# Nanobody design against a Pelobacter seleniigenes cupin protein

The target is a cupin domain-containing protein from Pelobacter seleniigenes.

Target sequence: MNTNRLRDNQIVQVSPVKTRRIVHTDNLMMAIWDFSDGPWETPEPYHSHPQDQIVYLADGEVEFFIEEESCLLSAGDTVAVPGGLPHTVRLLTEKVRLVDTWTPLRQEFLES

Starting nanobody, numbered sequentially along the chain: EVQLVESGGGLVQAGGSLRLSCVASGIILSGRLLAWYRQPPGNERDWVATIRGSRKLYADSVKGRFTVSRDNAKNTLYLQMNSLEPEDTATYYCWDRRENIWGQGTLVTVSS

In silico complex, binder last:
Amino acid sequence: MNTNRLRDNQIVQVSPVKTRRIVHTDNLMMAIWDFSDGPWETPEPYHSHPQDQIVYLADGEVEFFIEEESCLLSAGDTVAVPGGLPHTVRLLTEKVRLVDTWTPLRQEFLES
Amino acid sequence: EVQLVESGGGLVQAGGSLRLSCVASGIILSGRLLAWYRQPPGNERDWVATIRGSRKLYADSVKGRFTVSRDNAKNTLYLQMNSLEPEDTATYYCWDRRENIWGQGTLVTVSS
Repeated sequence: MNTNRLRDNQIVQVSPVKTRRIVHTDNLMMAIWDFSDGPWETPEPYHSHPQDQIVYLADGEVEFFIEEESCLLSAGDTVAVPGGLPHTVRLLTEKVRLVDTWTPLRQEFLES
Repeated sequence: EVQLVESGGGLVQAGGSLRLSCVASGIILSGRLLAWYRQPPGNERDWVATIRGSRKLYADSVKGRFTVSRDNAKNTLYLQMNSLEPEDTATYYCWDRRENIWGQGTLVTVSS
């Protein structure tokens, strides 16, 4: 049984205000992002990748962008991002937890 | 048979310009989501630019310096690269979302 429990923590400190945790199989990947530096006046730079993505907002509020369209998300909301569509996020609360899932795997997140 | 073929890469001094081409056969590029990616030596493939219809989006690192365009009559995707920096050194790939296919790449080397 493969688990990623908070108390067992495989947390990667991405920056002083951002952490990441990863769990995956051969074909599916989940990342849990924790941010603590919101709200932001502007979104992060756009990102794109060939993988399909589903985002679940576990805590906080955000404005989520797919290309030039955006929507406001509250905790419990989801958004689907078809592969290849550039997307980004703007935090609306101090703390935000986003859960990203992808298929196929994001290889850049498998390196130590 | 479906193919994407990149060309126009080469050695250029910092501050210089290049235009990359991606010629498609077996598919018609009009109306598709198309992207440029680049793979710096020893690194993963990174998103550069996306075009879909008249919509164009760029990675922050190239915004204002690179322009993506498409010529439907020539069935060709272009990347105009201006103000090149050594950090732009990479193999550049075009990608078609619908077929999920890549070209074989064209090498750009920017010397200081």

All structures and binding outcomes here are computer predictions, based on how a model rates the interface, and none is a measurement.

Step 1. L33T, in the binder's CDR1, ranks far worse than the starting design, which serves as the baseline. L33 rests against target loop residues G84 and L85, whereas threonine only grazes L85. Glycine has no side chain, so a partner must reach its backbone, and the shorter, more polar threonine probably covers this patch poorly.

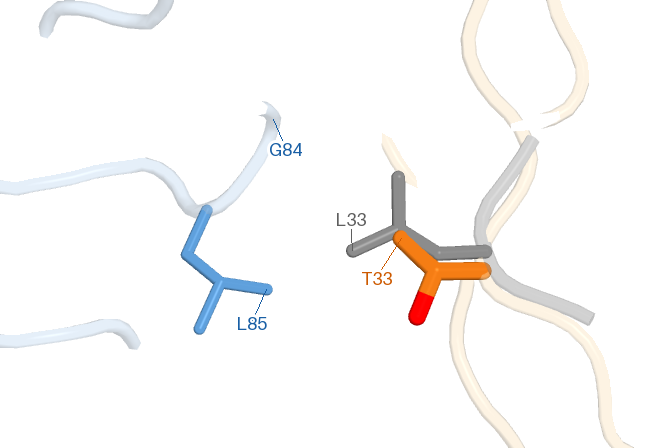
L33T beside target G84 and L85, with the old side chain in gray, the new one in orange and target residues in blue. Only one of the repeated predictions is pictured each time, with dashes for its possible hydrogen bonds; some don't hold up in repeat predictions, and the text doesn't count them.

Step 2. L33F is a much poorer predicted binder than the baseline. Phenylalanine meets target G84 and L85 just as leucine does, and binder R55 gains a salt bridge to target E68. These contacts do not explain the drop, though a rigid ring may fit less comfortably than leucine's branched tip.

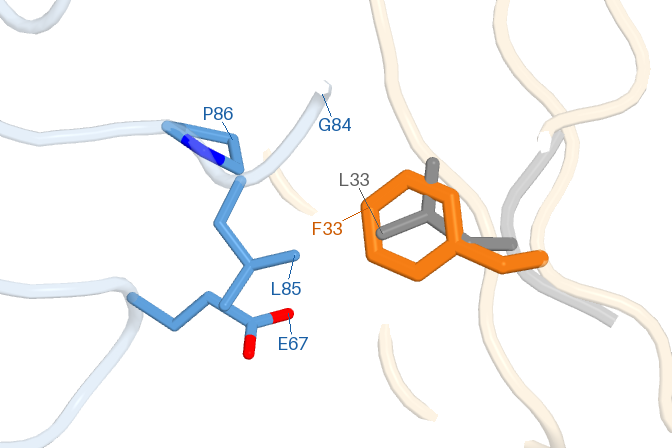
L33F with target E67, G84, L85 and P86.

Step 3. With T50L in CDR2, the design ranks far worse. The small T50 sits against target P86, but the leucine variant has no reliable docked arrangement from which to read contacts. Binder W47 and L57 also touch that proline, so there may be little room for a longer side chain.

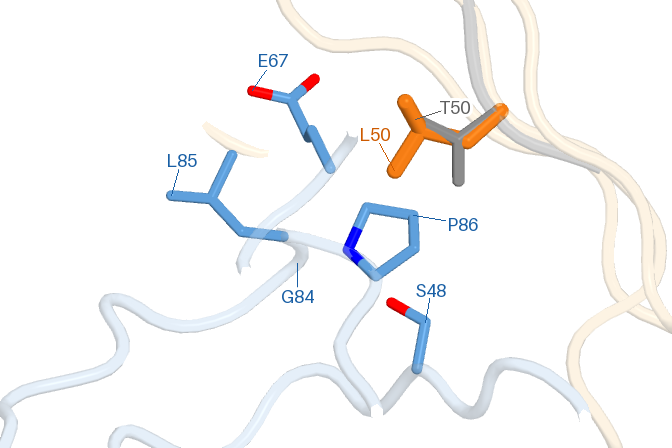
T50L overlaid on the baseline pose, with target S48, E67, G84, L85 and P86.

Step 4. L57Q, also in CDR2, is expected to be a weaker binder than the baseline. L57 lies across target Y46, E67 and P86. Glutamine keeps E67 and P86 but loses Y46, while binder R52 picks up a contact with target L85. A polar amide is likely a poorer partner than leucine for the tyrosine and proline rings.

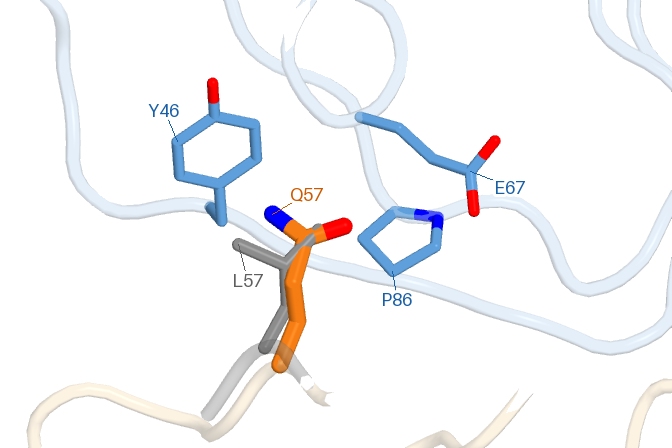
L57Q with target Y46, E67 and P86.

Step 5. The CDR3 mutation W95F ranks far below the baseline. W95 lies against target P50 and G84, which belong to separate loops, and with phenylalanine the model cannot place the binder with confidence. Being aromatic is apparently not enough, perhaps because it takes tryptophan's broader double ring to span these loops.

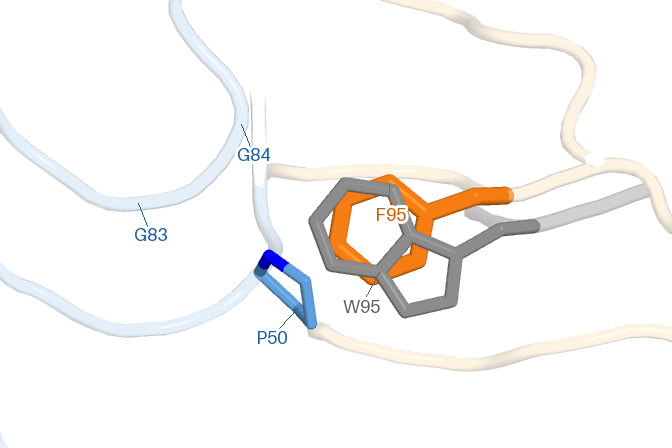
W95F with target P50, G83 and G84.

Step 6. L57V makes a poorer predicted binder. Valine retains leucine's contacts with target Y46 and P86 but no longer reaches E67. It is still hydrophobic, only a carbon shorter, which suggests that size matters at this position as well as nonpolar character.

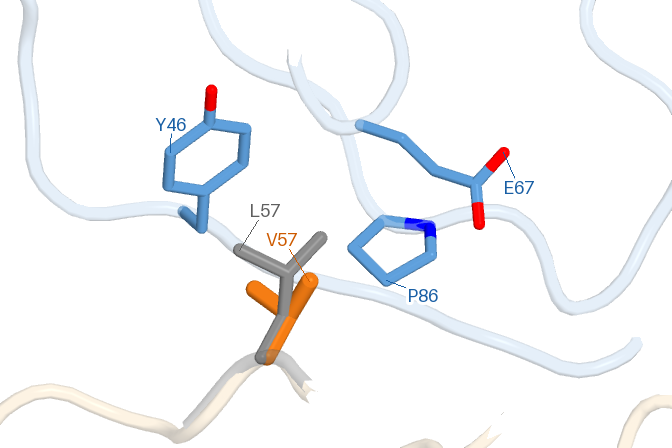
L57V with target Y46, E67 and P86.

Step 7. W95I is expected to bind far more weakly than the baseline. No dependable pose emerges to show what replaces tryptophan's contacts with target P50 and G84. Isoleucine is nonpolar but smaller and branched, and it presumably lacks the flat face that suits a proline ring and exposed glycine backbone.

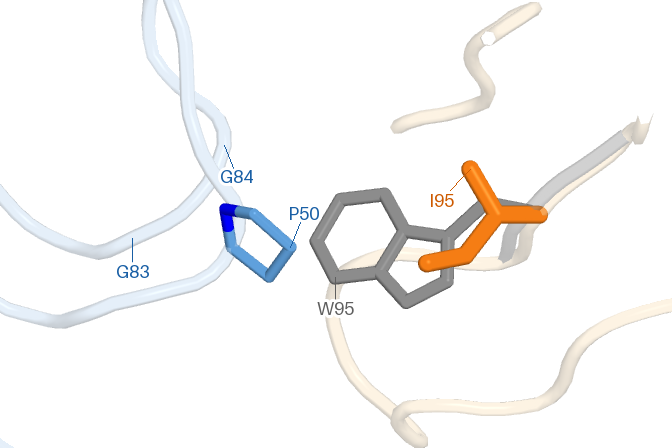
W95I overlaid on the baseline pose, with target P50, G83 and G84.

Step 8. L33N ranks much worse than the baseline. The binder's placement becomes uncertain, so leucine's contacts with target G84 and L85 have no counterpart to inspect. Asparagine is close to leucine in shape but polar, which points to a need for a hydrophobic surface against L85.

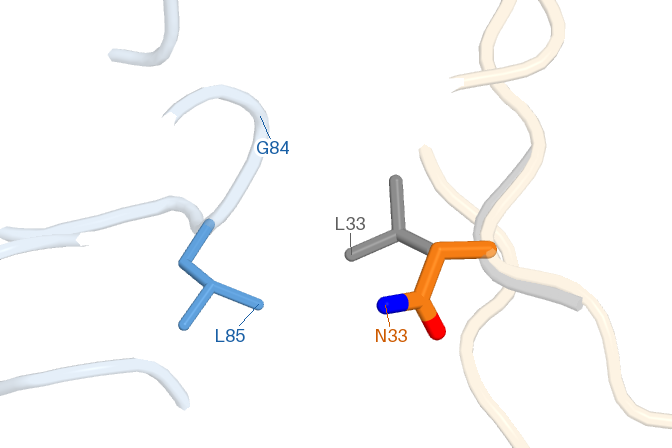
L33N overlaid on the baseline pose, with target G84 and L85.

Step 9. L33D is likewise a far poorer predicted binder, again without a trustworthy pose. It puts a negative charge where leucine meets target G84 and L85. Taking a carboxylate out of water is costly, and neither of those residues offers a positive charge in compensation.

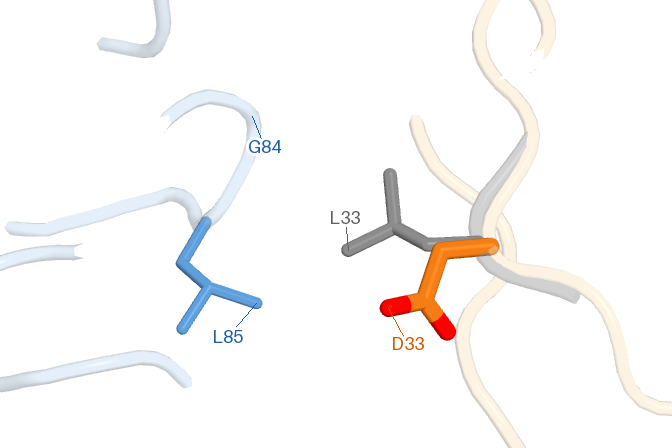
L33D overlaid on the baseline pose, with target G84 and L85.

Step 10. For L33Y, the ranking is far worse, and the starting design remains the baseline. The model finds no convincing way to dock this variant. Tyrosine adds both bulk and a hydroxyl group, and together with the other replacements it suggests that the patch at target G84 and L85 selects for leucine's shape as well as its hydrophobicity.

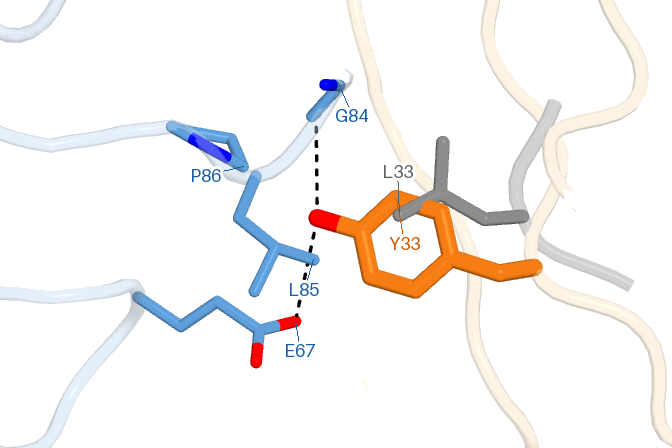
L33Y with target E67, G84, L85 and P86.

Step 11. R52H, in CDR2, ranks better and becomes the new baseline. Arginine forms a salt bridge with target E67, while histidine hydrogen-bonds to that glutamate and also nestles against it. Elsewhere, binder framework residue E44 gains a contact with target Q107, in a helix. Binder R55 already pairs with E67, so the charge of R52 may be dispensable, and a compact ring that offers both a hydrogen bond and close contact may suit the spot better.

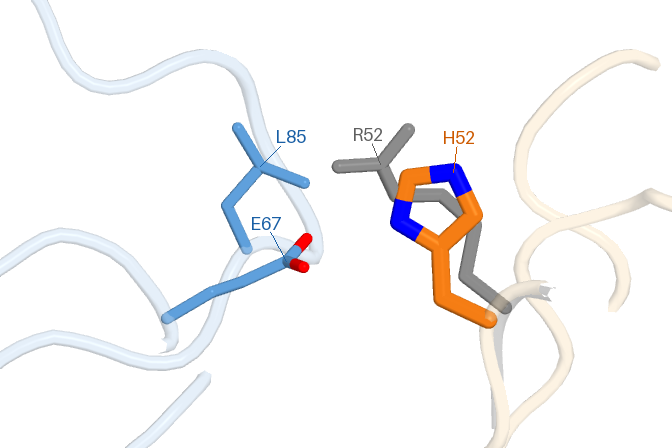
R52H with target E67 and L85.

Step 12. W95H, made on the R52H baseline, is expected to be a much weaker binder. Tryptophan's contacts with target P50 and G84 give way to a pose too uncertain to interpret. Histidine keeps a flat ring with an NH group, but it is smaller and more polar, consistent with the idea that a broad nonpolar face is what counts here.

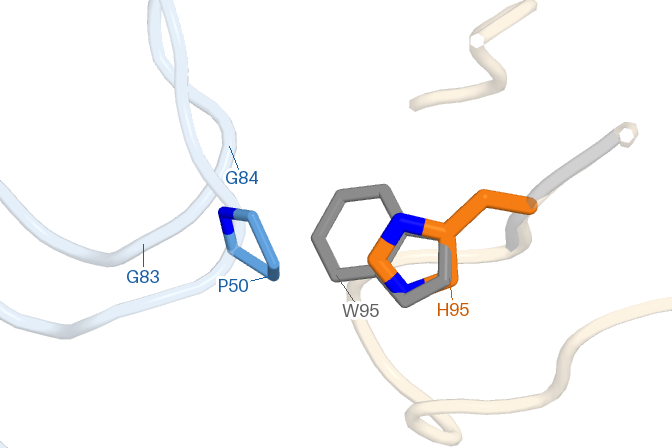
W95H overlaid on the baseline pose, with target P50, G83 and G84.

Step 13. T50W ranks far worse than the baseline. As with leucine at this position, the model cannot settle on how the binder sits. Both replacements are larger than threonine and lack its hydroxyl, so crowding around target P86 is a plausible cause, though a role for the hydroxyl cannot be excluded.

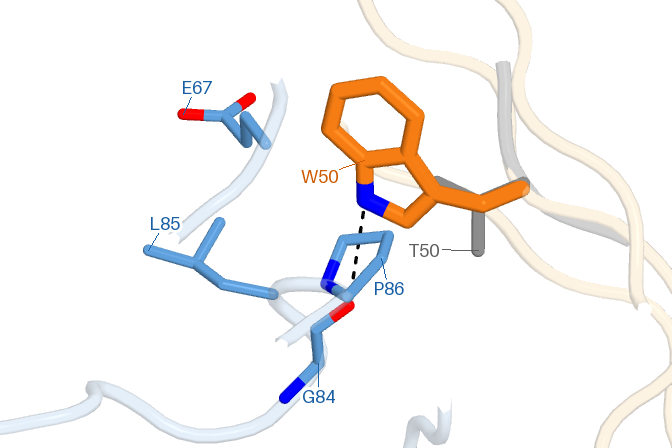
T50W with target E67, G84, L85 and P86.

Step 14. L57F gives a better predicted binder and is carried forward with R52H as the baseline. Phenylalanine touches the same target residues as leucine, Y46, E67 and P86, so new partners do not account for the gain. Its larger aromatic surface probably fits more fully against the tyrosine and proline. That reading agrees with the poorer results for polar glutamine and short valine.

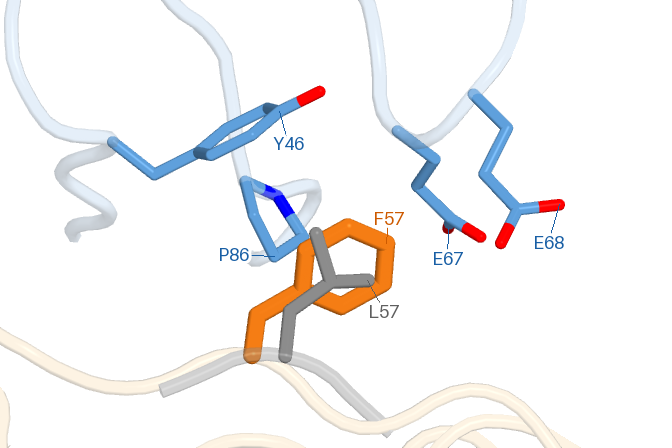
L57F with target Y46, E67, E68 and P86.

Step 15. L33F, now added to R52H and L57F, ranks worse than that baseline. The ring keeps leucine's contacts with target G84 and L85 and extends to P86, but binder H52 no longer lies snugly against target E67. The extra bulk may disturb the neighboring CDR2 contacts. The setback is smaller than in step 2, yet leucine is favored in both backgrounds.

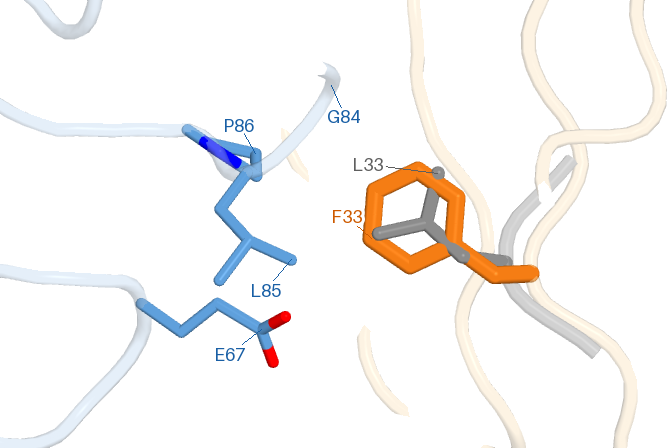
L33F with target E67, G84, L85 and P86.

Step 16. R97K, in CDR3, ranks about level with the baseline, which keeps its arginine. Both side chains hydrogen-bond to the backbone of target G83. Each is long and flexible with a positively charged donor at its tip, which likely makes them interchangeable for this purpose.

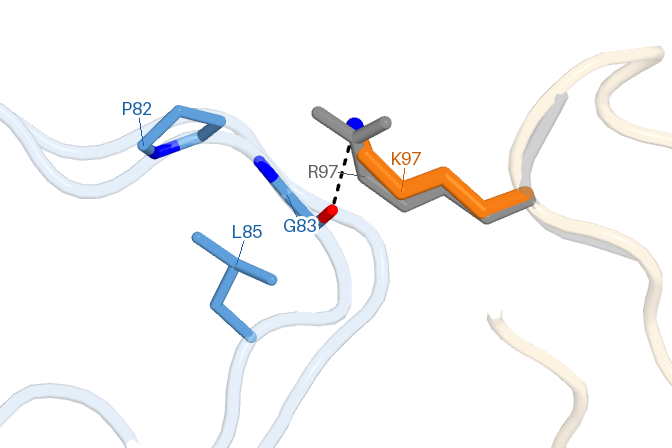
R97K with target P82, G83 and L85.

Step 17. W95R is a far poorer predicted binder than the baseline. Like the other replacements for W95, it leaves the complex without a credible pose. Arginine has length, but a flexible, charged chain seems a poor substitute for a rigid ring system against target P50 and G84.

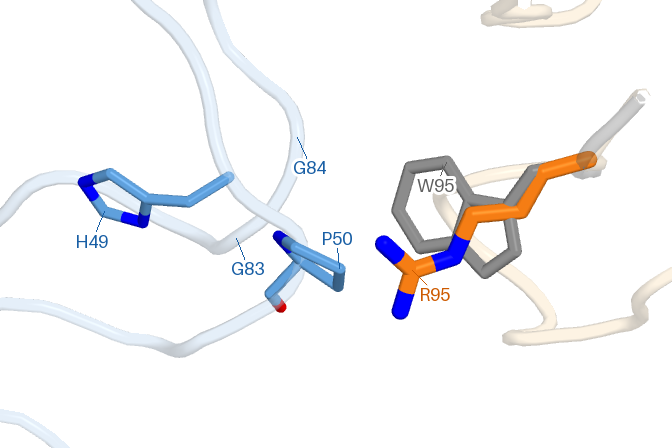
W95R overlaid on the baseline pose, with target H49, P50, G83 and G84.

Step 18. With R97Y, the design ranks much worse, and the baseline stands. Tyrosine leans on target P82 and G83 but gives up the hydrogen bond to the G83 backbone. Binder E44 also loses its contact with target Q107, and binder F57 its contact with target Y46. Since lysine is tolerated, the likely requirement is a flexible, positively charged donor, and the distant losses suggest that the ring shifts the binder as a whole.

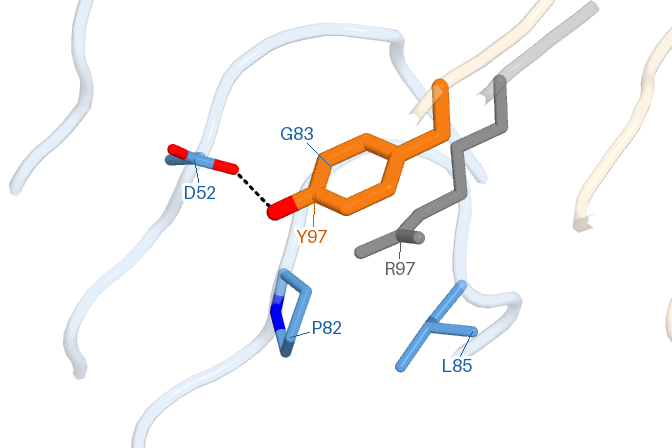
R97Y with target D52, P82, G83 and L85.

The best design overall carries R52H and L57F. It ranks far better than the starting nanobody, and its interface is predicted with confidence.

Final sequence: EVQLVESGGGLVQAGGSLRLSCVASGIILSGRLLAWYRQPPGNERDWVATIHGSRKFYADSVKGRFTVSRDNAKNTLYLQMNSLEPEDTATYYCWDRRENIWGQGTLVTVSS

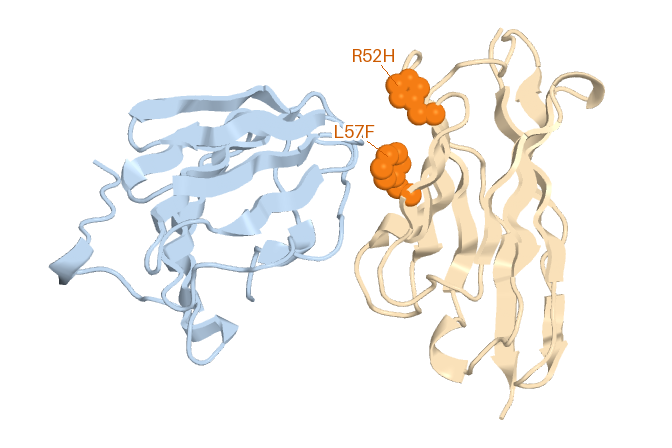
The final complex, with the target in pale blue, the binder in pale orange and the side chains that differ from the start as orange spheres.

The predictions favor a binder that covers the target's loops at P45 to P50 and G83 to P86 with closely fitted, mostly nonpolar side chains. On the binder, that means tryptophan at position 95 against target P50 and G84, leucine at 33 against G84 and L85, a small threonine at 50 beside P86, and phenylalanine at 57 across Y46, E67 and P86. For polar contacts, they favor histidine at 52 alongside R55 at target E67, and arginine or lysine at 97 for the backbone of target G83.

The binder's framework also contributes, although none of these positions is varied. Y37 and W102 meet target P50, W47 lies along target Y46 to S48 and P86, D60 touches target P45, and E44 reaches target Q107 and E108.

The predictions argue against replacing binder W95, putting polar, charged or aromatic residues at 33, enlarging 50, placing a short or polar side chain at 57, or trading the hydrogen bond at 97 for a tyrosine ring.